The target is a helix-turn-helix transcriptional regulator from Bacillota.

Target sequence: MKPRTWLKDYRSHFNYTQNDMAELLGIAVTTYASYEQGHRTPKVSSAKRYAQKMNINWSYFFTDDVRISYHNNKKEVTA

Starting antibody Fv, numbered sequentially along each chain: VH: QVQLQESGPGLVAPSQSLSITCTVSGFSLTQYIINWVRQPPGKGLEWLGMINQFGRTSYNSALKSRLSISKDNSKSQVFLKMNSLHTDDTARYYCARLDLFYFQYWGQGTTLTVSS VL: DIVLTQSPASLSASVGETVTITCRASGNIYGILAWYQQKQGKSPQLLVYSASNLADGVPSRFSGSGSGTQYSLKINSLQPEDFGSYYCQHLSSPITTFGGGTKLEIK

Predicted starting complex, target first:
């Protein structure tokens, strides 16, 4: 599986570790690490919650060559 | 209502240390990153450093050896400390809340004068 | 570290004119750029975020544009309240950088 390097890029902007990301998203660090390495993919409903907290487009979790476009969360809220 | 307010000593002698406090209200320091920015009289904005929700810091590389940022989440306070002050450190010091990649909320700033 | 170079450093213009201020990045910043206005004696105020989005309450005569390493702030039909200083800003890994500023003065 292809690593989601955009996740590592995202967290580096804020000096977050994988543990910090896991805490931010409310998930186990092993689960977060598997998303970052591309071994697992979150369900759409989970991706939407994570994207809200991260202020990003939830579709990035399902897109291979993600490059940039960080958005204000208020513009991306779908629920 | 989101507010940030800086407080500091106003006047400090060279070679001494600075301590400035940013008191926040309307949000939790466990959920937001706070940055410090200064502005010498008549000059531009200079980023000093930040502290994230988890207490990790990052600093302006030119000033890193003299800077320390810390916080007390329970008191809603962020602290900027700077050692070995020069007259060039005379500036208005701001704290600002980071929202995504930008600063929507700023304190009004507090002036530090470094003078013998 | 990304360096932001603003130009011009100062600019004189008349009410009603249109002006453009530029910000050049030393490397690709992928649209992660904000513009701030600072009036004399006041804190900076966010004008534009993500290169082209106006912050709440900012008049439509302001617009931001650009991509890659080249960004611009345009002010159409200058008003008296628009005179002051303007700064661009970028956040990368987790270093924040400001441009050197542009002082916009009345002619």

All structures and effects on binding here are a model's predictions, plausible at best, and none was measured.

## Variant 1: VL 30

VL Tyr30 to Gly, in CDR-L1, left computed binding about level, and the starting design remained the parent. The tyrosine had only grazed target Ile68, so there was apparently little to lose by removing its ring.

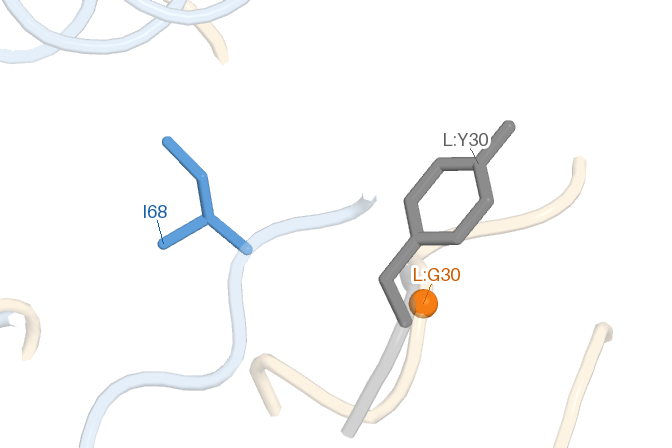
VL Tyr30 to Gly near target Ile68, with the old side chain gray, the new residue orange and the target blue. Only one of the repeated predictions is pictured each time, with dashes for its possible hydrogen bonds; a bond that most other predictions lack is treated as absent in the text.

## Variant 2: VH 100 and VL 92

With VH Leu100 to Arg and VL Ser92 to Val, the variant ranked far lower and was dropped. In the CDR3 loops, the leucine had rested against target Tyr70 and the serine had brushed target His13. The model could not place the variant reliably, so neither edit could be singled out.

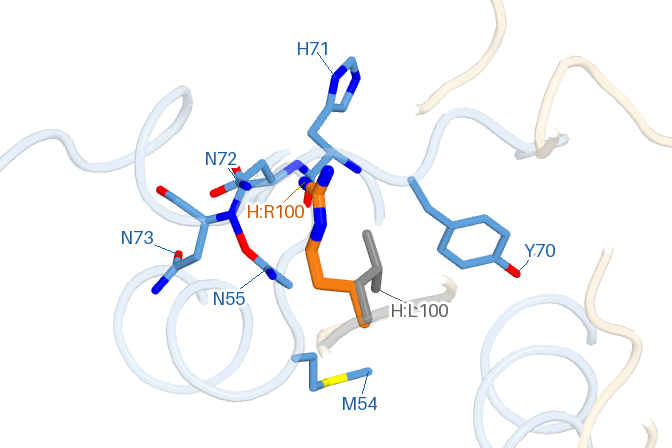
VH Leu100 to Arg, laid onto the parent's pose near target Asn55, Tyr70, His71 and Asn72.

## Variant 3: VH 102 and VL 49

VH Tyr102 to Lys with VL Tyr49 to Arg sent computed binding sharply down, and neither was kept. Framework VL Tyr49 had lain against target Asn72 and Lys75, contacts the arginine lost, while VH 102 had no stable contact either way. The pose shifted: CDR-L3 gained hydrogen bonds to target His13, but VH Leu98 left target Phe14. Added positive charge may have suited this lysine-rich stretch poorly.

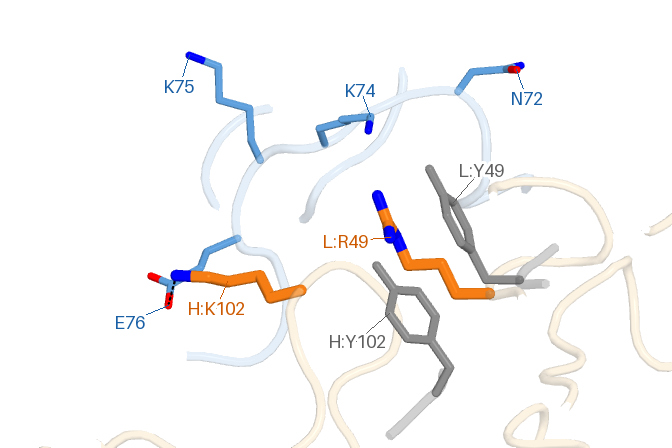
VL Tyr49 to Arg and VH Tyr102 to Lys near target Asn72, Lys74, Lys75 and Glu76.

## Variant 4: VL 53

After VL Asn53 to Tyr, the ranking hardly moved and the parent stood. This CDR-L2 asparagine had made no lasting contact, and the longer tyrosine only skimmed target His71.

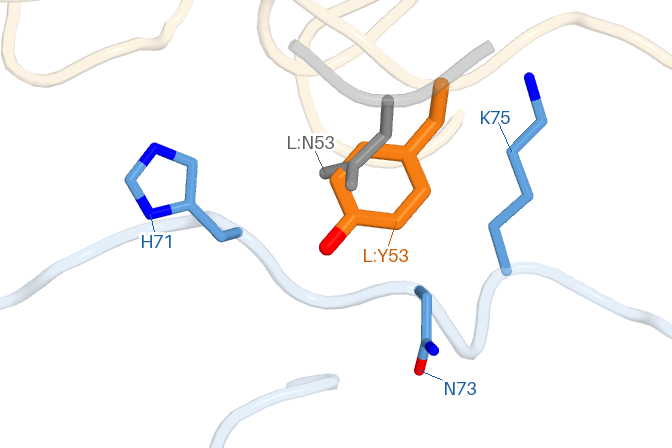
VL Asn53 to Tyr near target His71, Asn73 and Lys75.

## Variant 5: VL 32 and 50

VL Ile32 to Val plus VL Ser50 to Arg was less likely to bind, by the model, and was discarded. Valine kept the isoleucine's contact with target Tyr70. Arginine packed against target Tyr70 and His71 and hydrogen-bonded to the Tyr70 backbone, where serine had hardly reached. These richer contacts did not explain the decline.

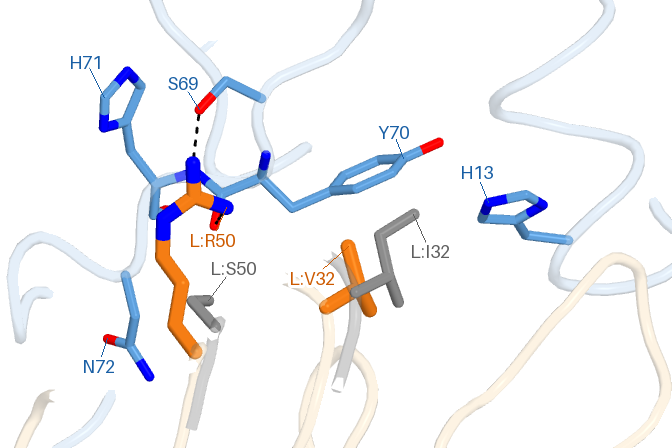
VL Ser50 to Arg and Ile32 to Val near target Ser69, Tyr70 and His71.

## Variant 6: VH 101

VH Phe101 to Ser, in CDR-H3, ranked higher and became the parent. The ring had lain against target His13, Phe14 and Tyr70, whereas serine only brushed His13 and Tyr70. However, neighboring VH Leu100 gained a backbone hydrogen bond to target His13, and VH Arg56 settled against target Asp20, though VH Ile33 and Met50 gave up some packing. The bulky ring had probably kept the loop from seating well.

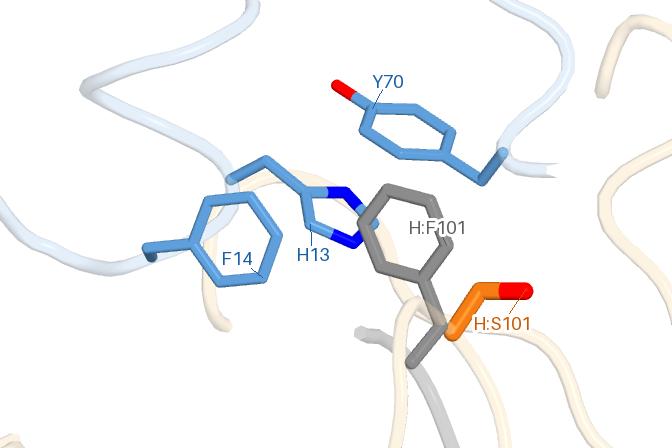
VH Phe101 to Ser near target His13, Phe14 and Tyr70.

## Variant 7: VH 100 and VL 49

Computed binding fell steeply with VH Leu100 to Ile and VL Tyr49 to Phe, so the parent stayed. The leucine now held target His13 through its backbone and Tyr70, His71 and Asn72 through packing, while the tyrosine just reached Asn72. No dependable pose emerged. Isoleucine's branch next to the backbone may have fitted badly, but the lost hydroxyl could also have mattered.

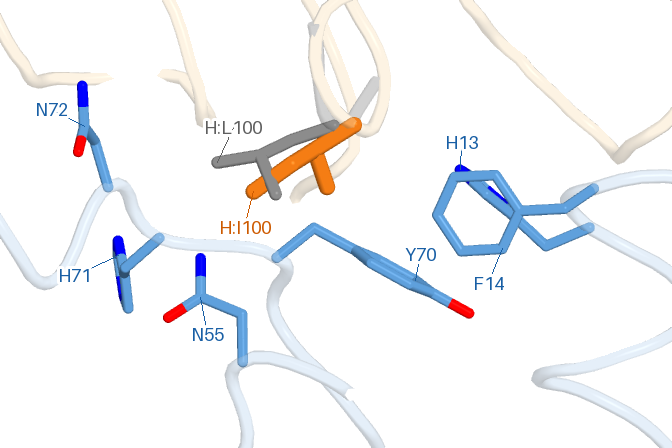
VH Leu100 to Ile, laid onto the parent's pose near target His13, Tyr70, His71 and Asn72.

## Variant 8: VL 50

VL Ser50 to Asn ranked lower and was set aside. In this parent, the serine hydrogen-bonded to the backbone of target Ser69. Asparagine lost that bond and merely grazed Ser69 and Tyr70, and VL Ser93 came off target Ser12. A short hydroxyl seemed to fit this spacing better than an amide.

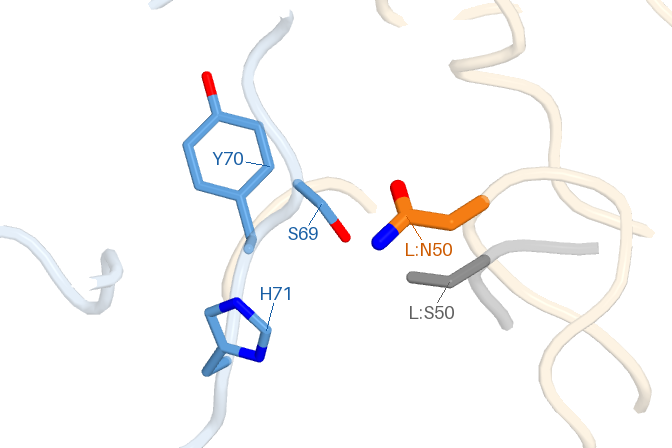
VL Ser50 to Asn near target Ser69, Tyr70 and His71.

## Variant 9: VL 56

VL Asp56 to Gly was about as likely to bind as the parent, by the model, and was not adopted. It removed a salt bridge from CDR-L2 to target Lys75. Such pairs often contribute little when water competes for both charges.

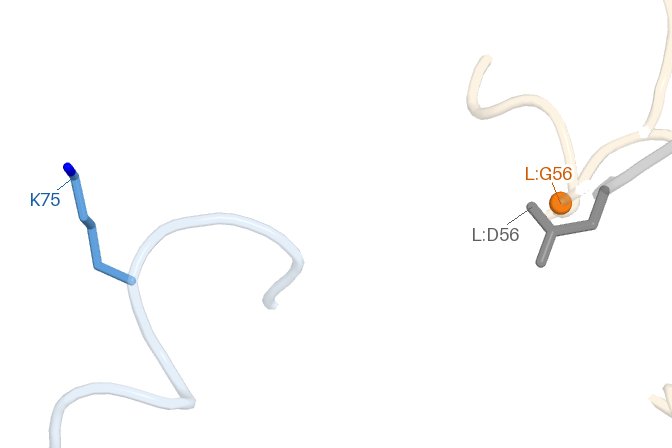
VL Asp56 to Gly near target Lys75.

## Variant 10: VH 54

VH Phe54 to Met brought a large drop in computed binding and was rejected. The CDR-H2 ring had covered target Tyr16 and the helical residues Asp20 and Glu23, and without it the pose became uncertain. A flexible methionine presumably could not replace that broad, flat surface.

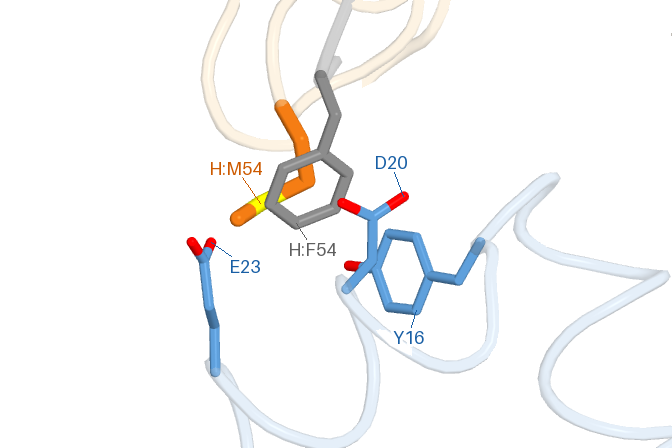
VH Phe54 to Met near target Tyr16, Asp20 and Glu23.

## Variant 11: VL 56

VL Asp56 to Trp ranked far below the parent, which was retained. The model found no convincing pose. Since glycine had shed the salt bridge to target Lys75 harmlessly, tryptophan's bulk or hydrophobicity was the likelier problem.

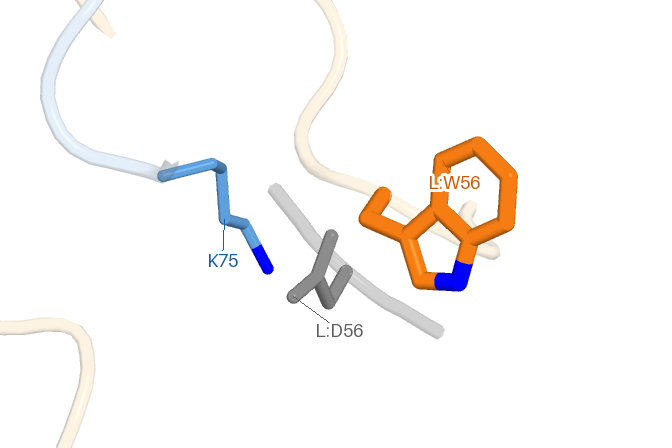
VL Asp56 to Trp near target Lys75.

## Variant 12: VL 94

With VL Pro94 to Ala, computed binding went up, and the edit was carried forward. Alanine kept the proline's packing against target Asn15 and added main-chain hydrogen bonds from CDR-L3 to target Ser12 and His13, although VL Ser93 lost its contact with Ser12. Proline lacks a backbone NH, so replacing it probably freed the loop to pair with the end of this target helix.

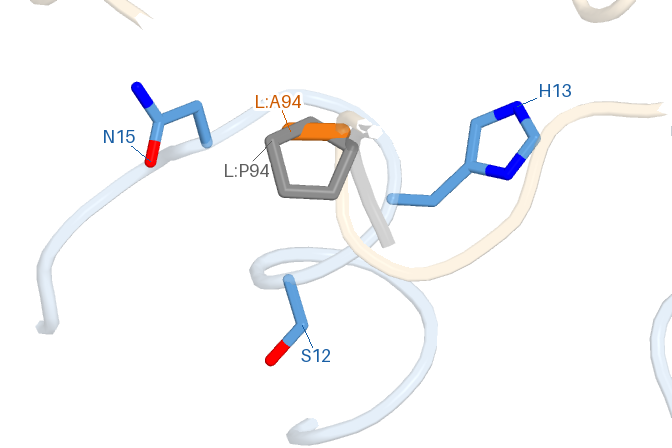
VL Pro94 to Ala near target Ser12, His13 and Asn15.

## Variant 13: VH 50 and VL 94

Combining VH Met50 to Phe with VL Ala94 to Leu made binding much less likely, by the model, and both were dropped. Each position still touched target Asn15, and the phenylalanine also reached target Phe14. But VL 94 lost its bond to target Ser12, and VH Leu100 lost both its bond to target His13 and its packing on Tyr70. Two larger side chains around Asn15 may have crowded the interface.

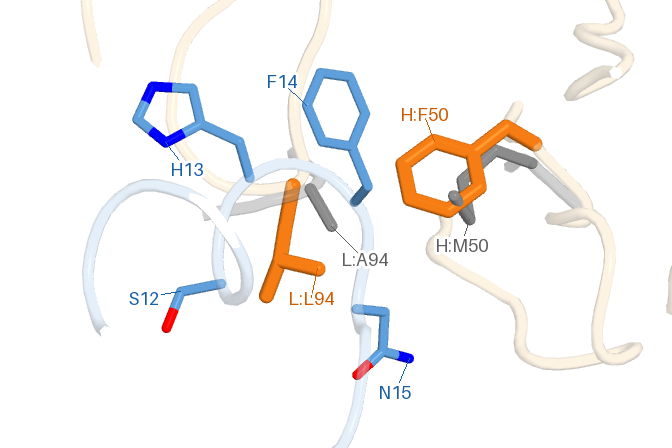
VL Ala94 to Leu and VH Met50 to Phe near target Ser12, His13, Phe14 and Asn15.

## Variant 14: VH 100 and VL 53

VH Leu100 to Met together with VL Asn53 to Arg ranked higher, giving a new parent. Methionine kept the backbone bond to target His13 and the packing against Asn55, Tyr70, His71 and Asn72, and extended to Phe14. Arginine reached target His71, which asparagine had not. VH Ser101 and Tyr102 also gained hydrogen bonds to the backbone of target Tyr70 and Asn72, respectively. The tighter fit along this loop could have come from either edit or both.

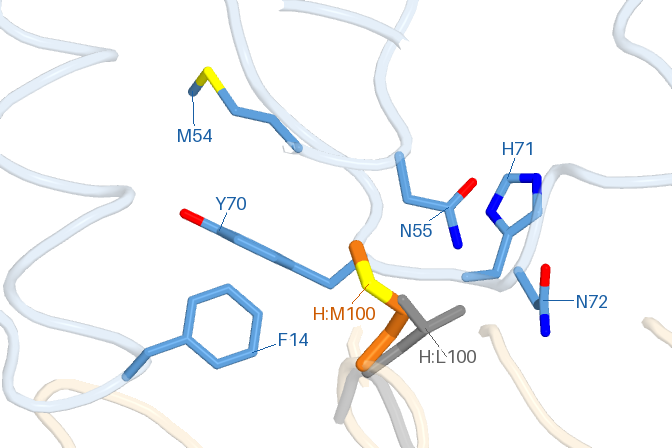
VH Leu100 to Met near target Phe14, Asn55, Tyr70, His71 and Asn72.

## Variant 15: VL 30

VL Tyr30 to Ile made no real difference to computed binding and was not kept. Both side chains lay against target Arg67. As with the earlier glycine, the position appeared tolerant.

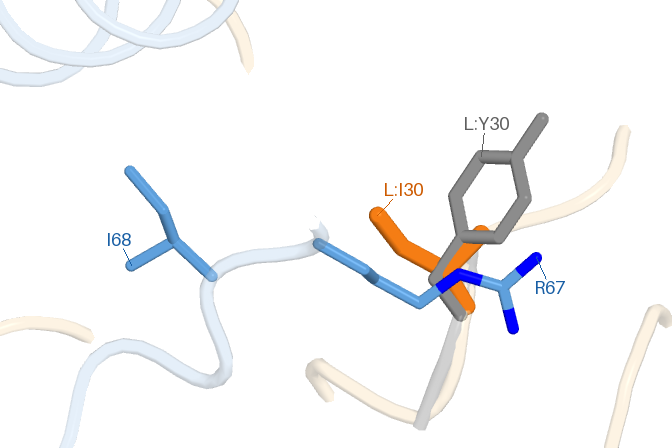
VL Tyr30 to Ile near target Arg67 and Ile68.

## Variant 16: VH 101

VH Ser101 to Thr lowered computed binding, and serine stayed. Threonine still packed against target Tyr70 but lost the hydrogen bond to its backbone. VH Met100 also lost its hold on target His13 and Phe14, while VH Ile33 and Met50 regained packing they had made alongside Phe101. Even one extra methyl seemed enough to unseat the loop.

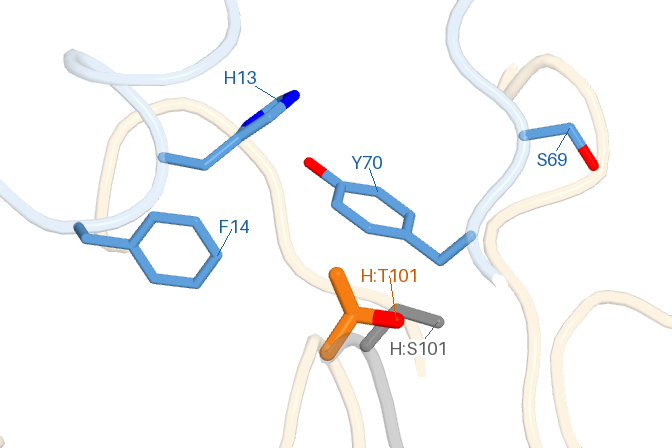
VH Ser101 to Thr near target His13, Phe14, Ser69 and Tyr70.

## The final design

Variant 14 was the best overall, ranking far above the start with a confidently predicted interface. It carried VH Leu100 to Met, VH Phe101 to Ser, VL Asn53 to Arg and VL Pro94 to Ala.

Final sequence: VH: QVQLQESGPGLVAPSQSLSITCTVSGFSLTQYIINWVRQPPGKGLEWLGMINQFGRTSYNSALKSRLSISKDNSKSQVFLKMNSLHTDDTARYYCARLDMSYFQYWGQGTTLTVSS VL: DIVLTQSPASLSASVGETVTITCRASGNIYGILAWYQQKQGKSPQLLVYSASRLADGVPSRFSGSGSGTQYSLKINSLQPEDFGSYYCQHLSSAITTFGGGTKLEIK

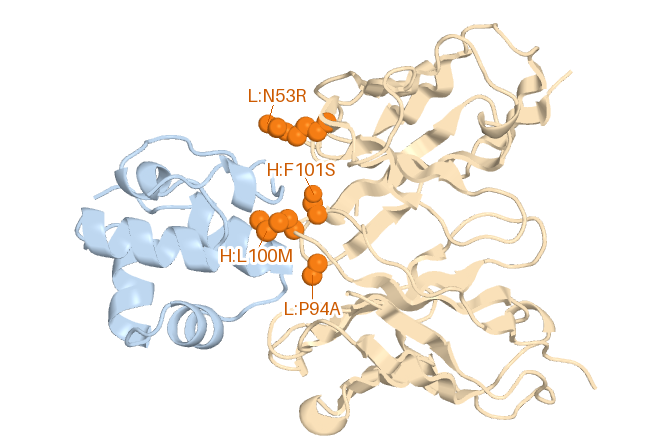
The final complex, with the target pale blue, the binder pale orange and side chains that differ from the start as orange spheres.

## What the target wants

The predictions favored a binder spanning target Ser12 to Glu23 and the Arg67 to Asn72 loop, with several hydrogen bonds to the target's backbone. On the first patch, they favored an aromatic ring at VH 54 over Tyr16, Asp20 and Glu23, and a small residue with a free backbone NH at VL 94. VH Asn52, Gln53, Arg56 and Thr57 supplied polar contacts there, and VH Ile33 and Leu98 packed against Phe14, though none of these was varied.

Between the patches, the model preferred a flexible hydrophobic side chain at VH 100, with methionine tested only alongside VL Arg53. Serine suited VH 101 and VL 50, whose short hydroxyls bonded to the target loop's backbone. VL 30 tolerated change, and the VL 56 salt bridge was dispensable.

The predictions argued against anything larger than serine at VH 101 or VL 50, methionine at VH 54 and tryptophan at VL 56. More tentatively, since these edits came in pairs, they disfavored arginine or isoleucine at VH 100, replacing VL Tyr49 or VH Tyr102, and added bulk around target Asn15.